Scientist: The target is a replication protein from Bacillaceae.

Target sequence: MAKYRMIQTNFWTNPIVSEEMTPEDKYFFLYLLTNPHTTQIGIYRITKKQMAFDTGYSIETIHSLMDRMDRHHDVIRYNPDTRELAIKNWGKYNLHKGGKPINDCIISELQEVQDTSLIPYI

Starting minibinder: QLSKEEEEEEIRKVIKEVRELLKEVKKKIEEVDDIEELKRIDERLERYLKRVEELLEKDGDDEELQRAGIRLYMYLIVVKSKIRKAA

Co-folded model of the target and the binder:
């Protein structure tokens, strides 16, 4: 069954995205928000090699883009030991306020997080 | 039975208290290593989670209350992980 991930249009009006990100930064950030490894909670496991394969960038370019996302733009956190990526403020952008009881999925995903220090950032 | 207005006031009060607690916990959590302080934080988070779950039984569709419960659970995972590492 096909899986999808919606992006709010205010992605484009976020000042970091609109004023500070290069076109390459924007493409890569959109990739991180929408790839098949994403989860409901915004913490997911992915290798830099998988990022390179998915995007068509070299591994060296992925290292540079990841460093820009983490240290320069401050929009993600990445634990290279557990291979876990957290999208900062994910709940603000991607959790709907629809009130449906999706708590079991959210709780199950939270329980699988290895680096729990990532949890405060989502 | 209290009125729906009184229930709404209680819900808003609890949500506000949870937000303040989570703001405090977020500031402390990276720096706190004392296991007794971590256990006290755990106990406060547990008390509020039980209270939020009680209120959700009455008004399960309140979105702010649901989010408060999820955030309490998120920080309980963090605190319990730190307690295990400190033990």
């Amino acid at each position: 069954m096909a899986k999808y991930r919606m992006i709010q249009t205010n992605f484009w009006t976020n000042p970091i995205v609109s004023e500070e990100m290069t076109p390459e930064d924007k493409y890569f950030f959109l990739y991180l928000l929408t790839n098949p490894h994403t989860t409901q909670i915004g913490i997911y496991r992915i290798t830099k090699k998988q990022m390179a394969f998915d995007t068509g960038y070299s591994i060296e370019t992925i290292h540079s883009l990841m460093d820009r996302m983490d240290r320069h733009h401050d929009v993600i956190r990445y634990n290279p030991d557990t291979r876990e990526l957290a999208i900062k403020n994910w709940g603000k952008y991607n959790l709907h306020k629809g009130g449906k009881p999706i708590n079991d999925c959210i709780i199950s995903e939270l329980q699988e997080v290895q680096d729990t220090s990532l949890i405060p950032y989502i | 039975q209290l009125s729906k207005e009184e229930e709404e006031e209680e819900i808003r009060k609890v949500i506000k208290e949870v937000r303040e607690l989570l703001k405090e916990v977020k500031k402390k959590i990276e720096e706190v290593d004392d296991i007794e302080e971590l256990k006290r934080i755990d106990e406060r988070l547990e008390r509020y989670l039980k209270r939020v779950e009680e209120l959700l039984e009455k008004d399960g569709d309140d979105e702010e209350l649901q989010r408060a419960g999820i955030r309490l659970y998120m920080y309980l995972i963090v605190v319990k992980s730190k307690i295990r590492k400190a033990a």

Colleague: The complexes are models, so every structure and binding outcome here is predicted rather than measured.

Scientist: The first round makes R67Y/G69R in the binder's third helix, where neither original residue keeps hold of the target. Is this a weaker or stronger partner?

Colleague: Stronger, the prediction says, so it becomes the parent. Tyr67 rests against target Leu95 and His96, and Arg69 forms a salt bridge with target Asp104. Ring packing and charge pairing could both contribute.

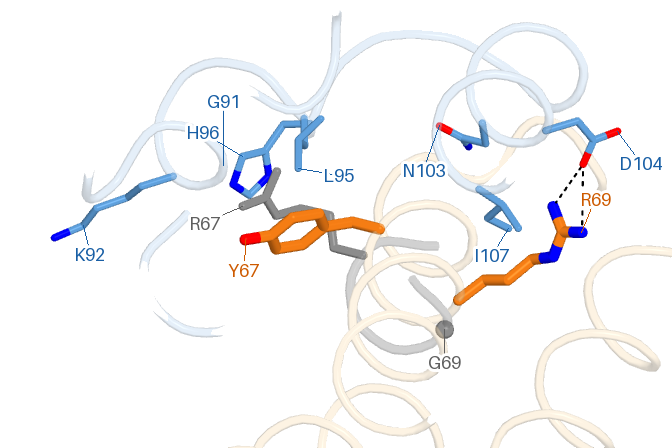
R67Y/G69R near target Leu95, His96 and Asp104, with old side chains gray, new ones orange and target residues blue. Only one of the repeated predictions is pictured each time, with dashes for its possible hydrogen bonds; the text follows the consensus of the predictions, so the two can differ.

Scientist: Binder Met74 meets target Leu110, Ile119 and Ile122, while Val78 meets target Ile119 and Pro120. Is binding better after M74F/V78I?

Colleague: No, it's predicted to be far worse. Phe74 misses target Leu110, and although Ile78 keeps its partners, binder Tyr75 and Ser81 lose packing. This hydrophobic patch may have little room for extra bulk.

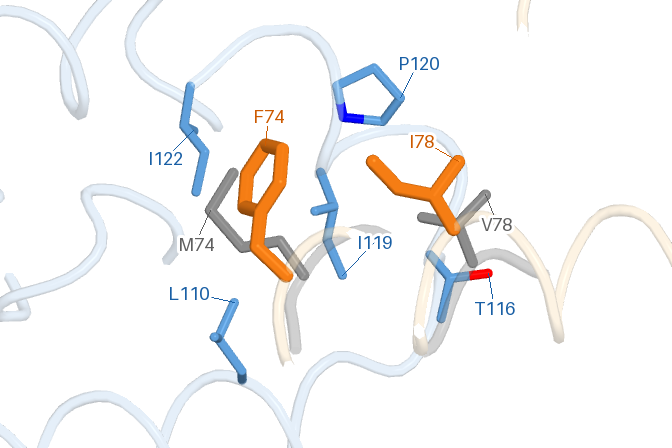
M74F/V78I beside target Leu110, Ile119, Pro120 and Ile122.

Scientist: I70L/M74F changes that methionine along with Ile70, which lies against target Asn103 and Ile106. Does binding increase, decrease or stay unchanged?

Colleague: Predicted binding decreases sharply, and the binder can't be placed reliably. Both replacements are hydrophobic, so shape probably matters too.

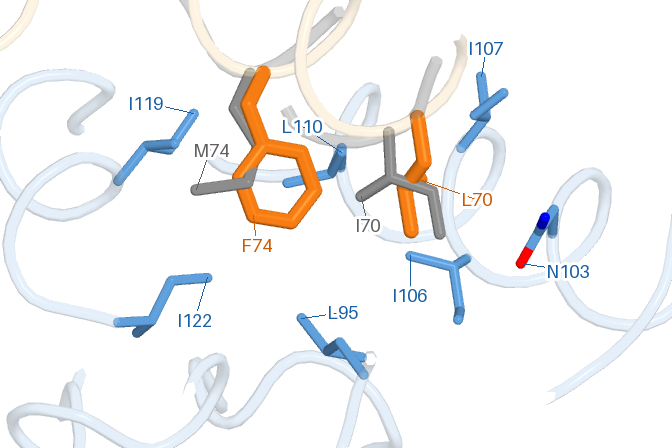
I70L/M74F with target Asn103, Ile106, Leu110 and Ile119.

Scientist: K13A/K58E replaces lysines in the first and second helices, both off the interface. Would the binder hold on more firmly?

Colleague: No, about as firmly in the model. The replacements don't engage the target either, and the parent stays.

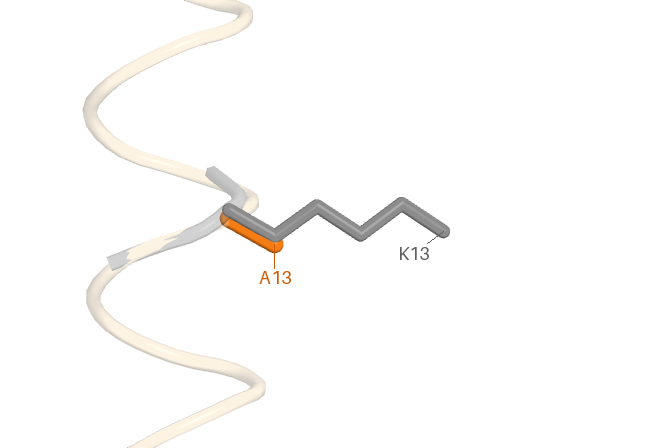
K13A, with no target residue near enough to draw.

Scientist: Take R69Y/Y73D/V78F/S81H. Arg69 pairs with target Asp104, and Val78 sits in the hydrophobic patch. Tyr73 touches target Ile107 and hydrogen-bonds to Gln111, while Ser81 bonds to target Thr116. Weaker or stronger?

Colleague: Much weaker, by prediction, with no trustworthy arrangement of the complex. Lost polar partners and crowding are plausible causes, but no single mutation can be blamed.

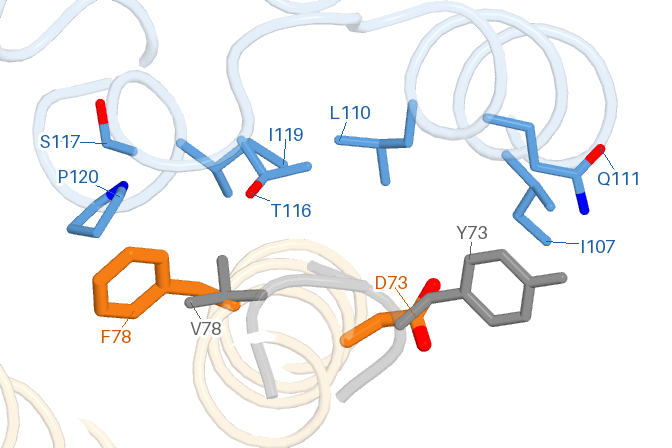
Y73D and V78F near target Ile107, Gln111, Ile119 and Pro120.

Scientist: G60A/Y67S/R69V/Y75S changes a noncontacting loop glycine, both residues from round one, and Tyr75, which leans on target Pro120. Is binding better?

Colleague: No, the model has it worse. Ala60 and both serines stay clear of the target, and Val69 only grazes target Ile107. Shorter side chains seem unable to replace the rings and salt bridge.

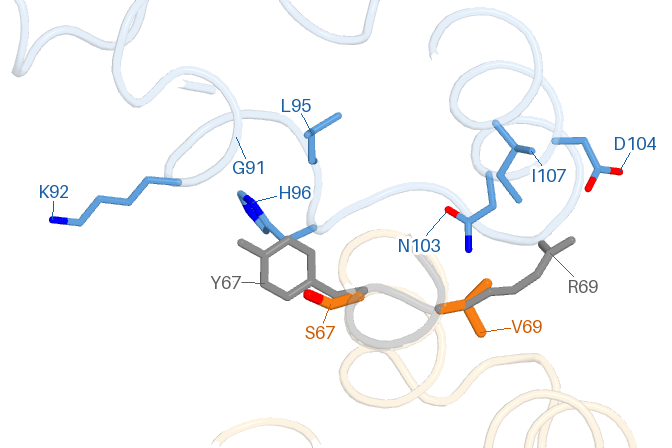
Y67S and R69V near target Leu95, His96, Asp104 and Ile107.

Scientist: How would you classify Y75Q/S81W, which replaces the ring against target Pro120 and the serine bonded to target Thr116?

Colleague: As a predicted decrease. Gln75 loses the proline, and Trp81 merely brushes the threonine. Fresh packing by binder Gln66 and Tyr73 apparently can't compensate.

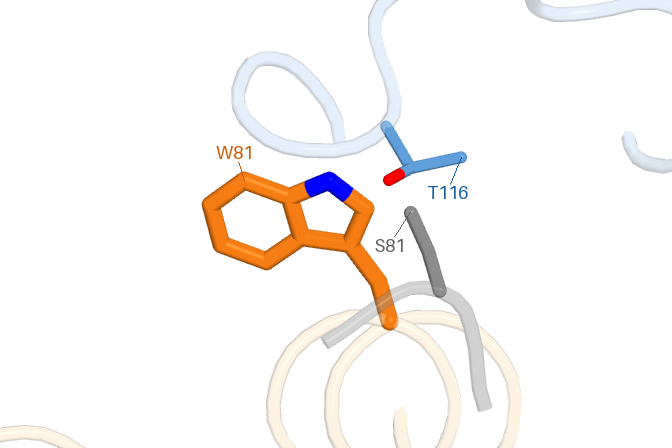
S81W beside target Thr116.

Scientist: Binder Glu63 skims target His96, and Gln66 hydrogen-bonds to target Asn103. Would E63Q/Q66N give a firmer hold?

Colleague: The expected hold is about the same, so the parent stays. Gln63 still skims the histidine, and Asn66 keeps the bond, probably because it offers the same amide group.

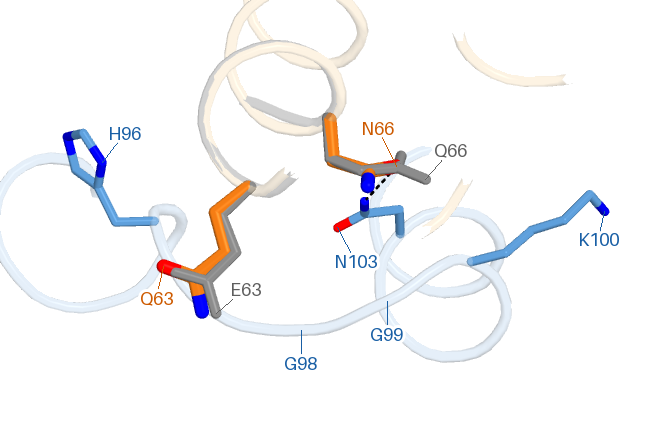
E63Q/Q66N near target His96, Gly99 and Asn103.

Scientist: G60E/A87Q changes the loop before the third helix and the binder's final residue, neither in lasting contact. A weaker or stronger partner?

Colleague: Stronger in the prediction, and it's the new parent. Glu60 lies against target Lys100 with a backbone-to-backbone hydrogen bond. Binder Asp61 and Glu63 bond to the backbone of target Lys100 and Gly98, respectively, though binder Gln66 loses its bond. Since Gln87 stays free, the loop contacts are the likelier explanation.

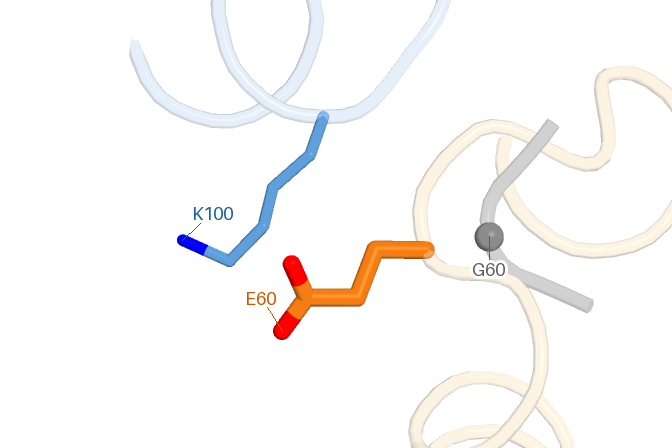
G60E beside target Lys100.

Scientist: D61W/E63L/Y67L/I77L replaces Asp61 and Glu63 along that target loop, Tyr67 against target Leu95 and His96, and Ile77 against target Leu110, Gln111, Thr116 and Ile119. Is binding better?

Colleague: No, far worse as modelled. Trp61 covers target Gly99 through Pro101, but the bonds to the loop's backbone vanish. Leu63 and Leu67 make only glancing contact, and Leu77 loses target Gln111 and Thr116. Added hydrophobicity seems a poor substitute for fit.

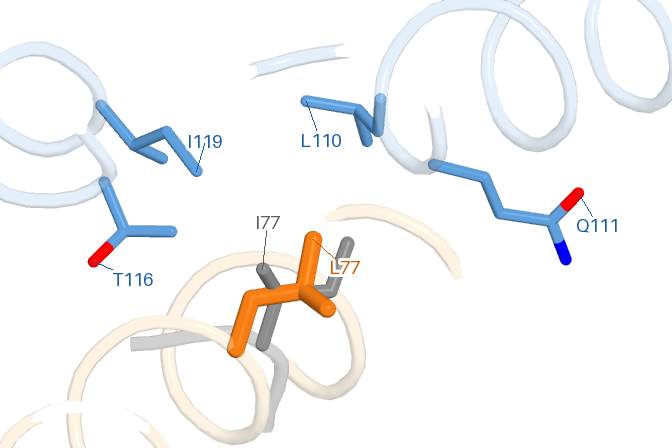
I77L among target Leu110, Gln111, Thr116 and Ile119.

Scientist: In L22V/K50A/D61N/Y73N, the first two positions are off the interface. Asp61 touches target Gly99 and bonds to Lys100's backbone, and Tyr73 touches target Ile107. Increased, decreased or unchanged?

Colleague: Greatly increased, according to the model, making this the parent. Both asparagines keep those contacts, Val22 and Ala50 add none, and binder Glu60 and Glu63 lose their bonds to the target backbone. The contacts don't explain the gain.

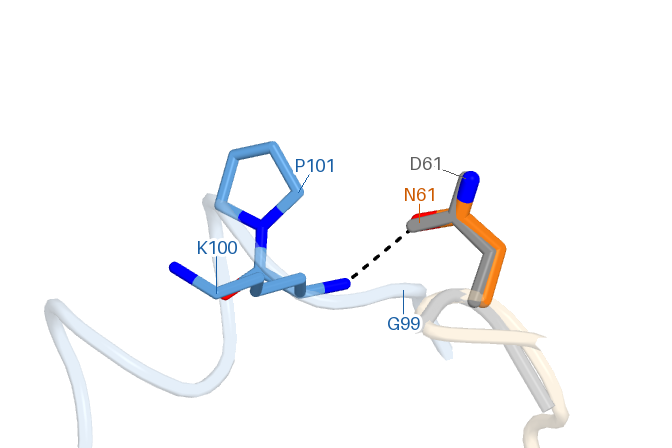
D61N near target Gly99, Lys100 and Pro101.

Scientist: Lys26 just reaches target Pro120, and Ile77 now nestles against target Leu110, Gln111 and Ile119. Would K26I/I77N hold more firmly?

Colleague: No, less firmly, the model suggests. Ile26 loses touch and Asn77 only brushes its neighbors. A small polar side chain probably suits that largely hydrophobic spot poorly.

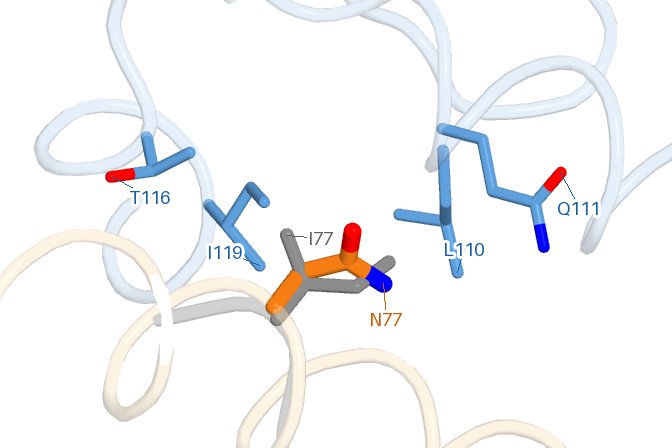
I77N with target Leu110, Gln111, Thr116 and Ile119.

Scientist: Y75F/V78T alters the binder residues on target Pro120, with Val78 also touching target Ile119. Weaker or stronger?

Colleague: Predicted to be weaker. Both retain the proline, but Thr78 loses Ile119. Swapping a methyl for a hydroxyl may spoil the packing, though Phe75 could contribute.

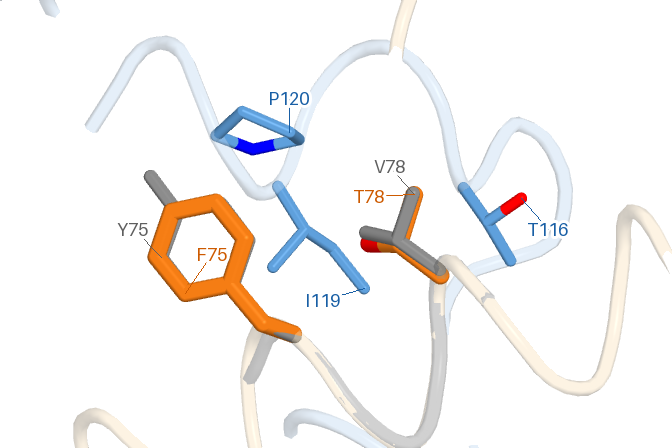
Y75F/V78T near target Ile119 and Pro120.

Scientist: Glu64 hydrogen-bonds to target His96, and Met74 still spans target Leu110, Ile119 and Ile122. Is binding better after E64G/M74L?

Colleague: No, it's computed to be far worse. Gly64 loses the bond, Leu74 misses target Leu110, and binder Tyr75 leaves target Pro120. Methionine's flexible reach may matter, and glycine can also destabilize a helix.

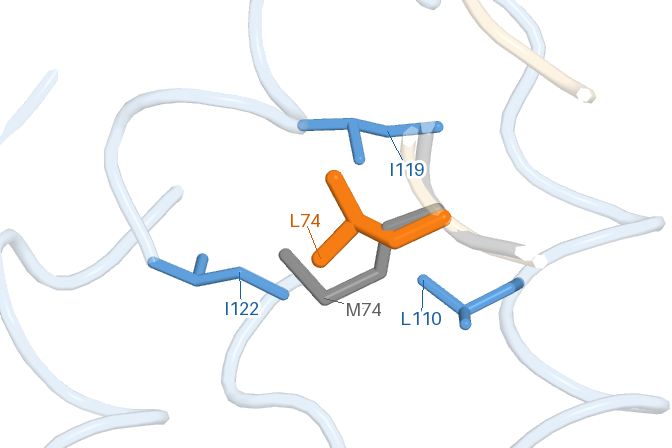
M74L with target Leu110, Ile119 and Ile122.

Scientist: R69E/I70K/M74L/S81T changes the salt-bridging arginine, Ile70 against target Asn103, Ile106 and Ile107, that methionine, and the serine at target Thr116. How do you classify it?

Colleague: A large predicted decrease, with no dependable placement of the binder. Glu69 might repel target Asp104, and Lys70 could put charge against hydrophobic surface, but those are inferences.

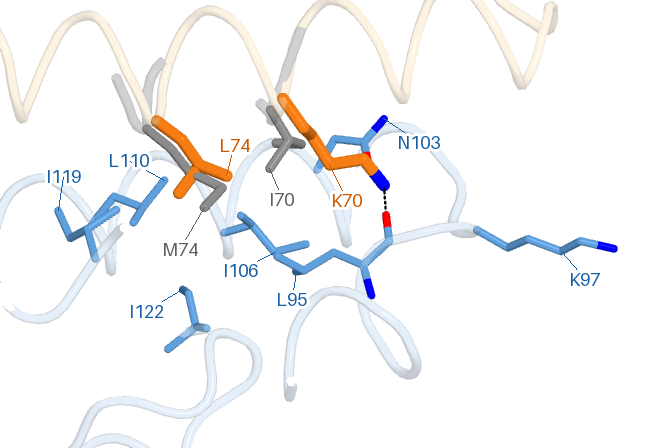
I70K and M74L near target Asn103, Ile106, Leu110 and Ile119.

Scientist: Gln66 touches target Gly99 and Asn103, while Arg69 meets target Asp104 and Ile107. Would Q66Y/R69Q tighten the hold?

Colleague: No, the modelled hold is about equal, and the parent stays. Tyr66 spreads over target Gly98 through Lys100, and both new residues hydrogen-bond to target Asn103. That may offset losing the salt bridge and the contacts of binder Glu60 and Asn61.

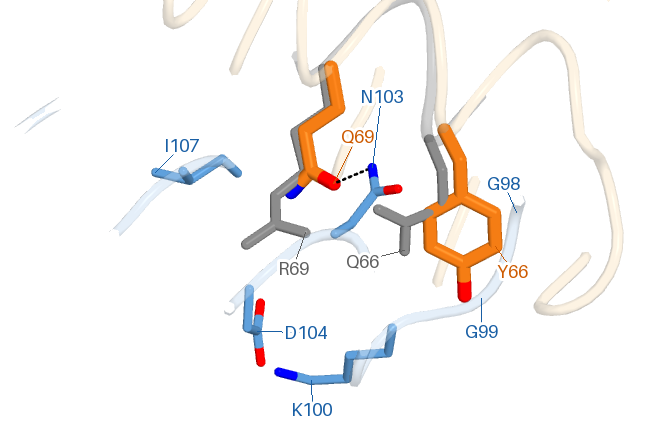
Q66Y/R69Q beside target Gly98, Gly99, Lys100, Asn103 and Asp104.

Scientist: Y67S/R69V by itself replaces the ring at target Leu95 and His96 and the arginine at target Asp104. Weaker or stronger?

Colleague: Weaker, it appears from the model. Ser67 scarcely reaches target His96, Val69 grazes target Ile107, and the binder's loop lets go. This supports the value of the round-one pair without separating its members.

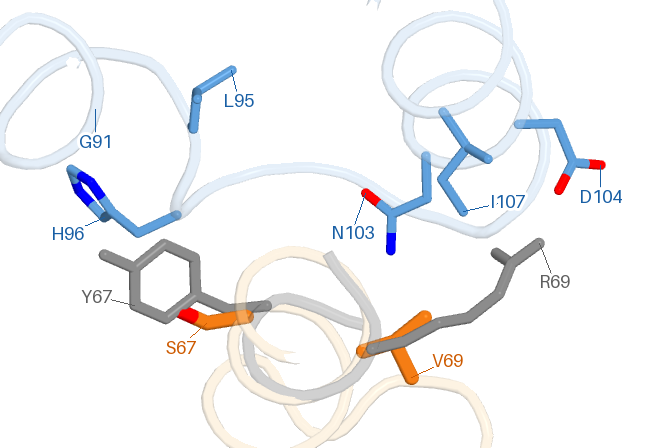
Y67S/R69V near target Leu95, His96, Asp104 and Ile107.

Scientist: Glu60 rests on target Lys100, and Glu64 bonds to target His96. Is binding better after E60Y/E64L?

Colleague: No, worse in the prediction. Neither replacement engages the target, and binder Asn61 detaches too. Acidic side chains probably suit this lysine- and histidine-bearing loop better.

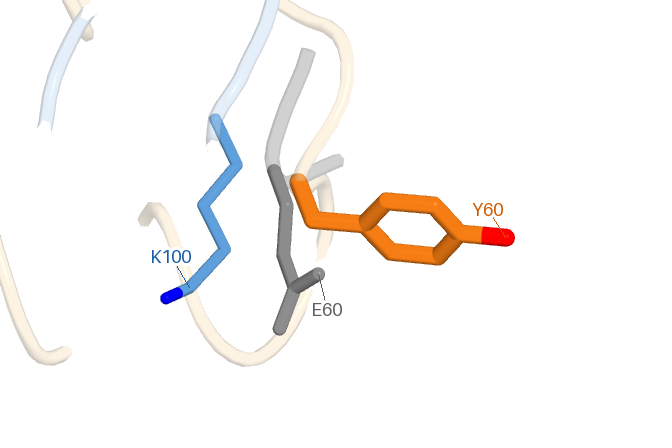
E60Y beside target Lys100.

Scientist: In E7L/K26E/E63K/Q66N, Glu7 is off the interface and Lys26 grazes target Pro120. Glu63 touches target Lys97 and Gly98, and Gln66 touches target Gly99 and Asn103. What's the effect?

Colleague: Predicted binding decreases. Leu7 stays free, Glu26 still grazes, and Asn66 adds a bond to target Asn103, but Lys63, Glu60 and Asn61 all leave the target loop. Asn66 was tolerated earlier, so repulsion between binder Lys63 and target Lys97 is a reasonable suspect.

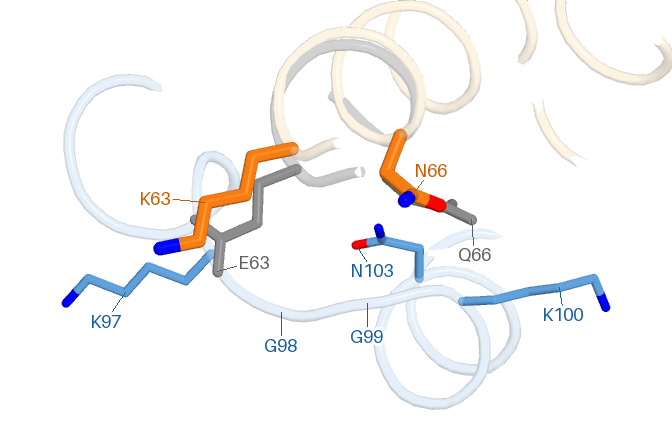
E63K and Q66N near target Lys97, Gly98, Gly99 and Asn103.

Scientist: Which design comes out best overall?

Colleague: The one carrying R67Y/G69R, G60E/A87Q and L22V/K50A/D61N/Y73N. It's predicted to bind far better than the start, with a confidently modelled interface.

Final sequence: QLSKEEEEEEIRKVIKEVRELVKEVKKKIEEVDDIEELKRIDERLERYLARVEELLEKDENDEELQYARIRLNMYLIVVKSKIRKAQ

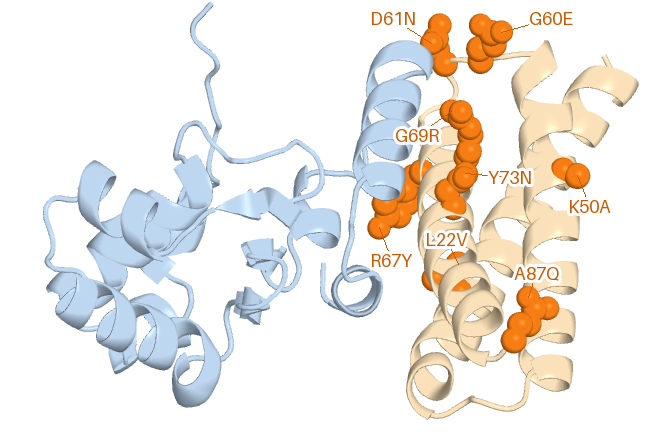
The whole final complex, with the target pale blue, the binder pale orange and side chains that differ from the start as orange spheres.

Scientist: So what does this target want from a binder?

Colleague: The predictions favor a third helix with closely fitted hydrophobic residues: Ile70, Met74, Ile77 and Val78, against target Ile106, Ile107, Leu110, Ile119 and Pro120. Every variant replacing Met74 fares far worse, though always alongside other mutations. Around that core they favor tyrosines at binder position 67, for target Leu95 and His96, and position 75, for target Pro120, plus a small hydrogen-bonding serine at 81 for target Thr116. Position 73 needs no ring, as asparagine serves.

Along the target's loop, they favor acidic or polar binder residues: Glu60, Asn61, Glu63 and Glu64. Binder Arg69 complements target Asp104, although glutamine there with Tyr66 does about as well.

The predictions disfavor reshaping the hydrophobic core or adding polar groups to it, shortening binder residues 67 and 69 together, and putting hydrophobic or positive side chains where the glutamates face the target's loop.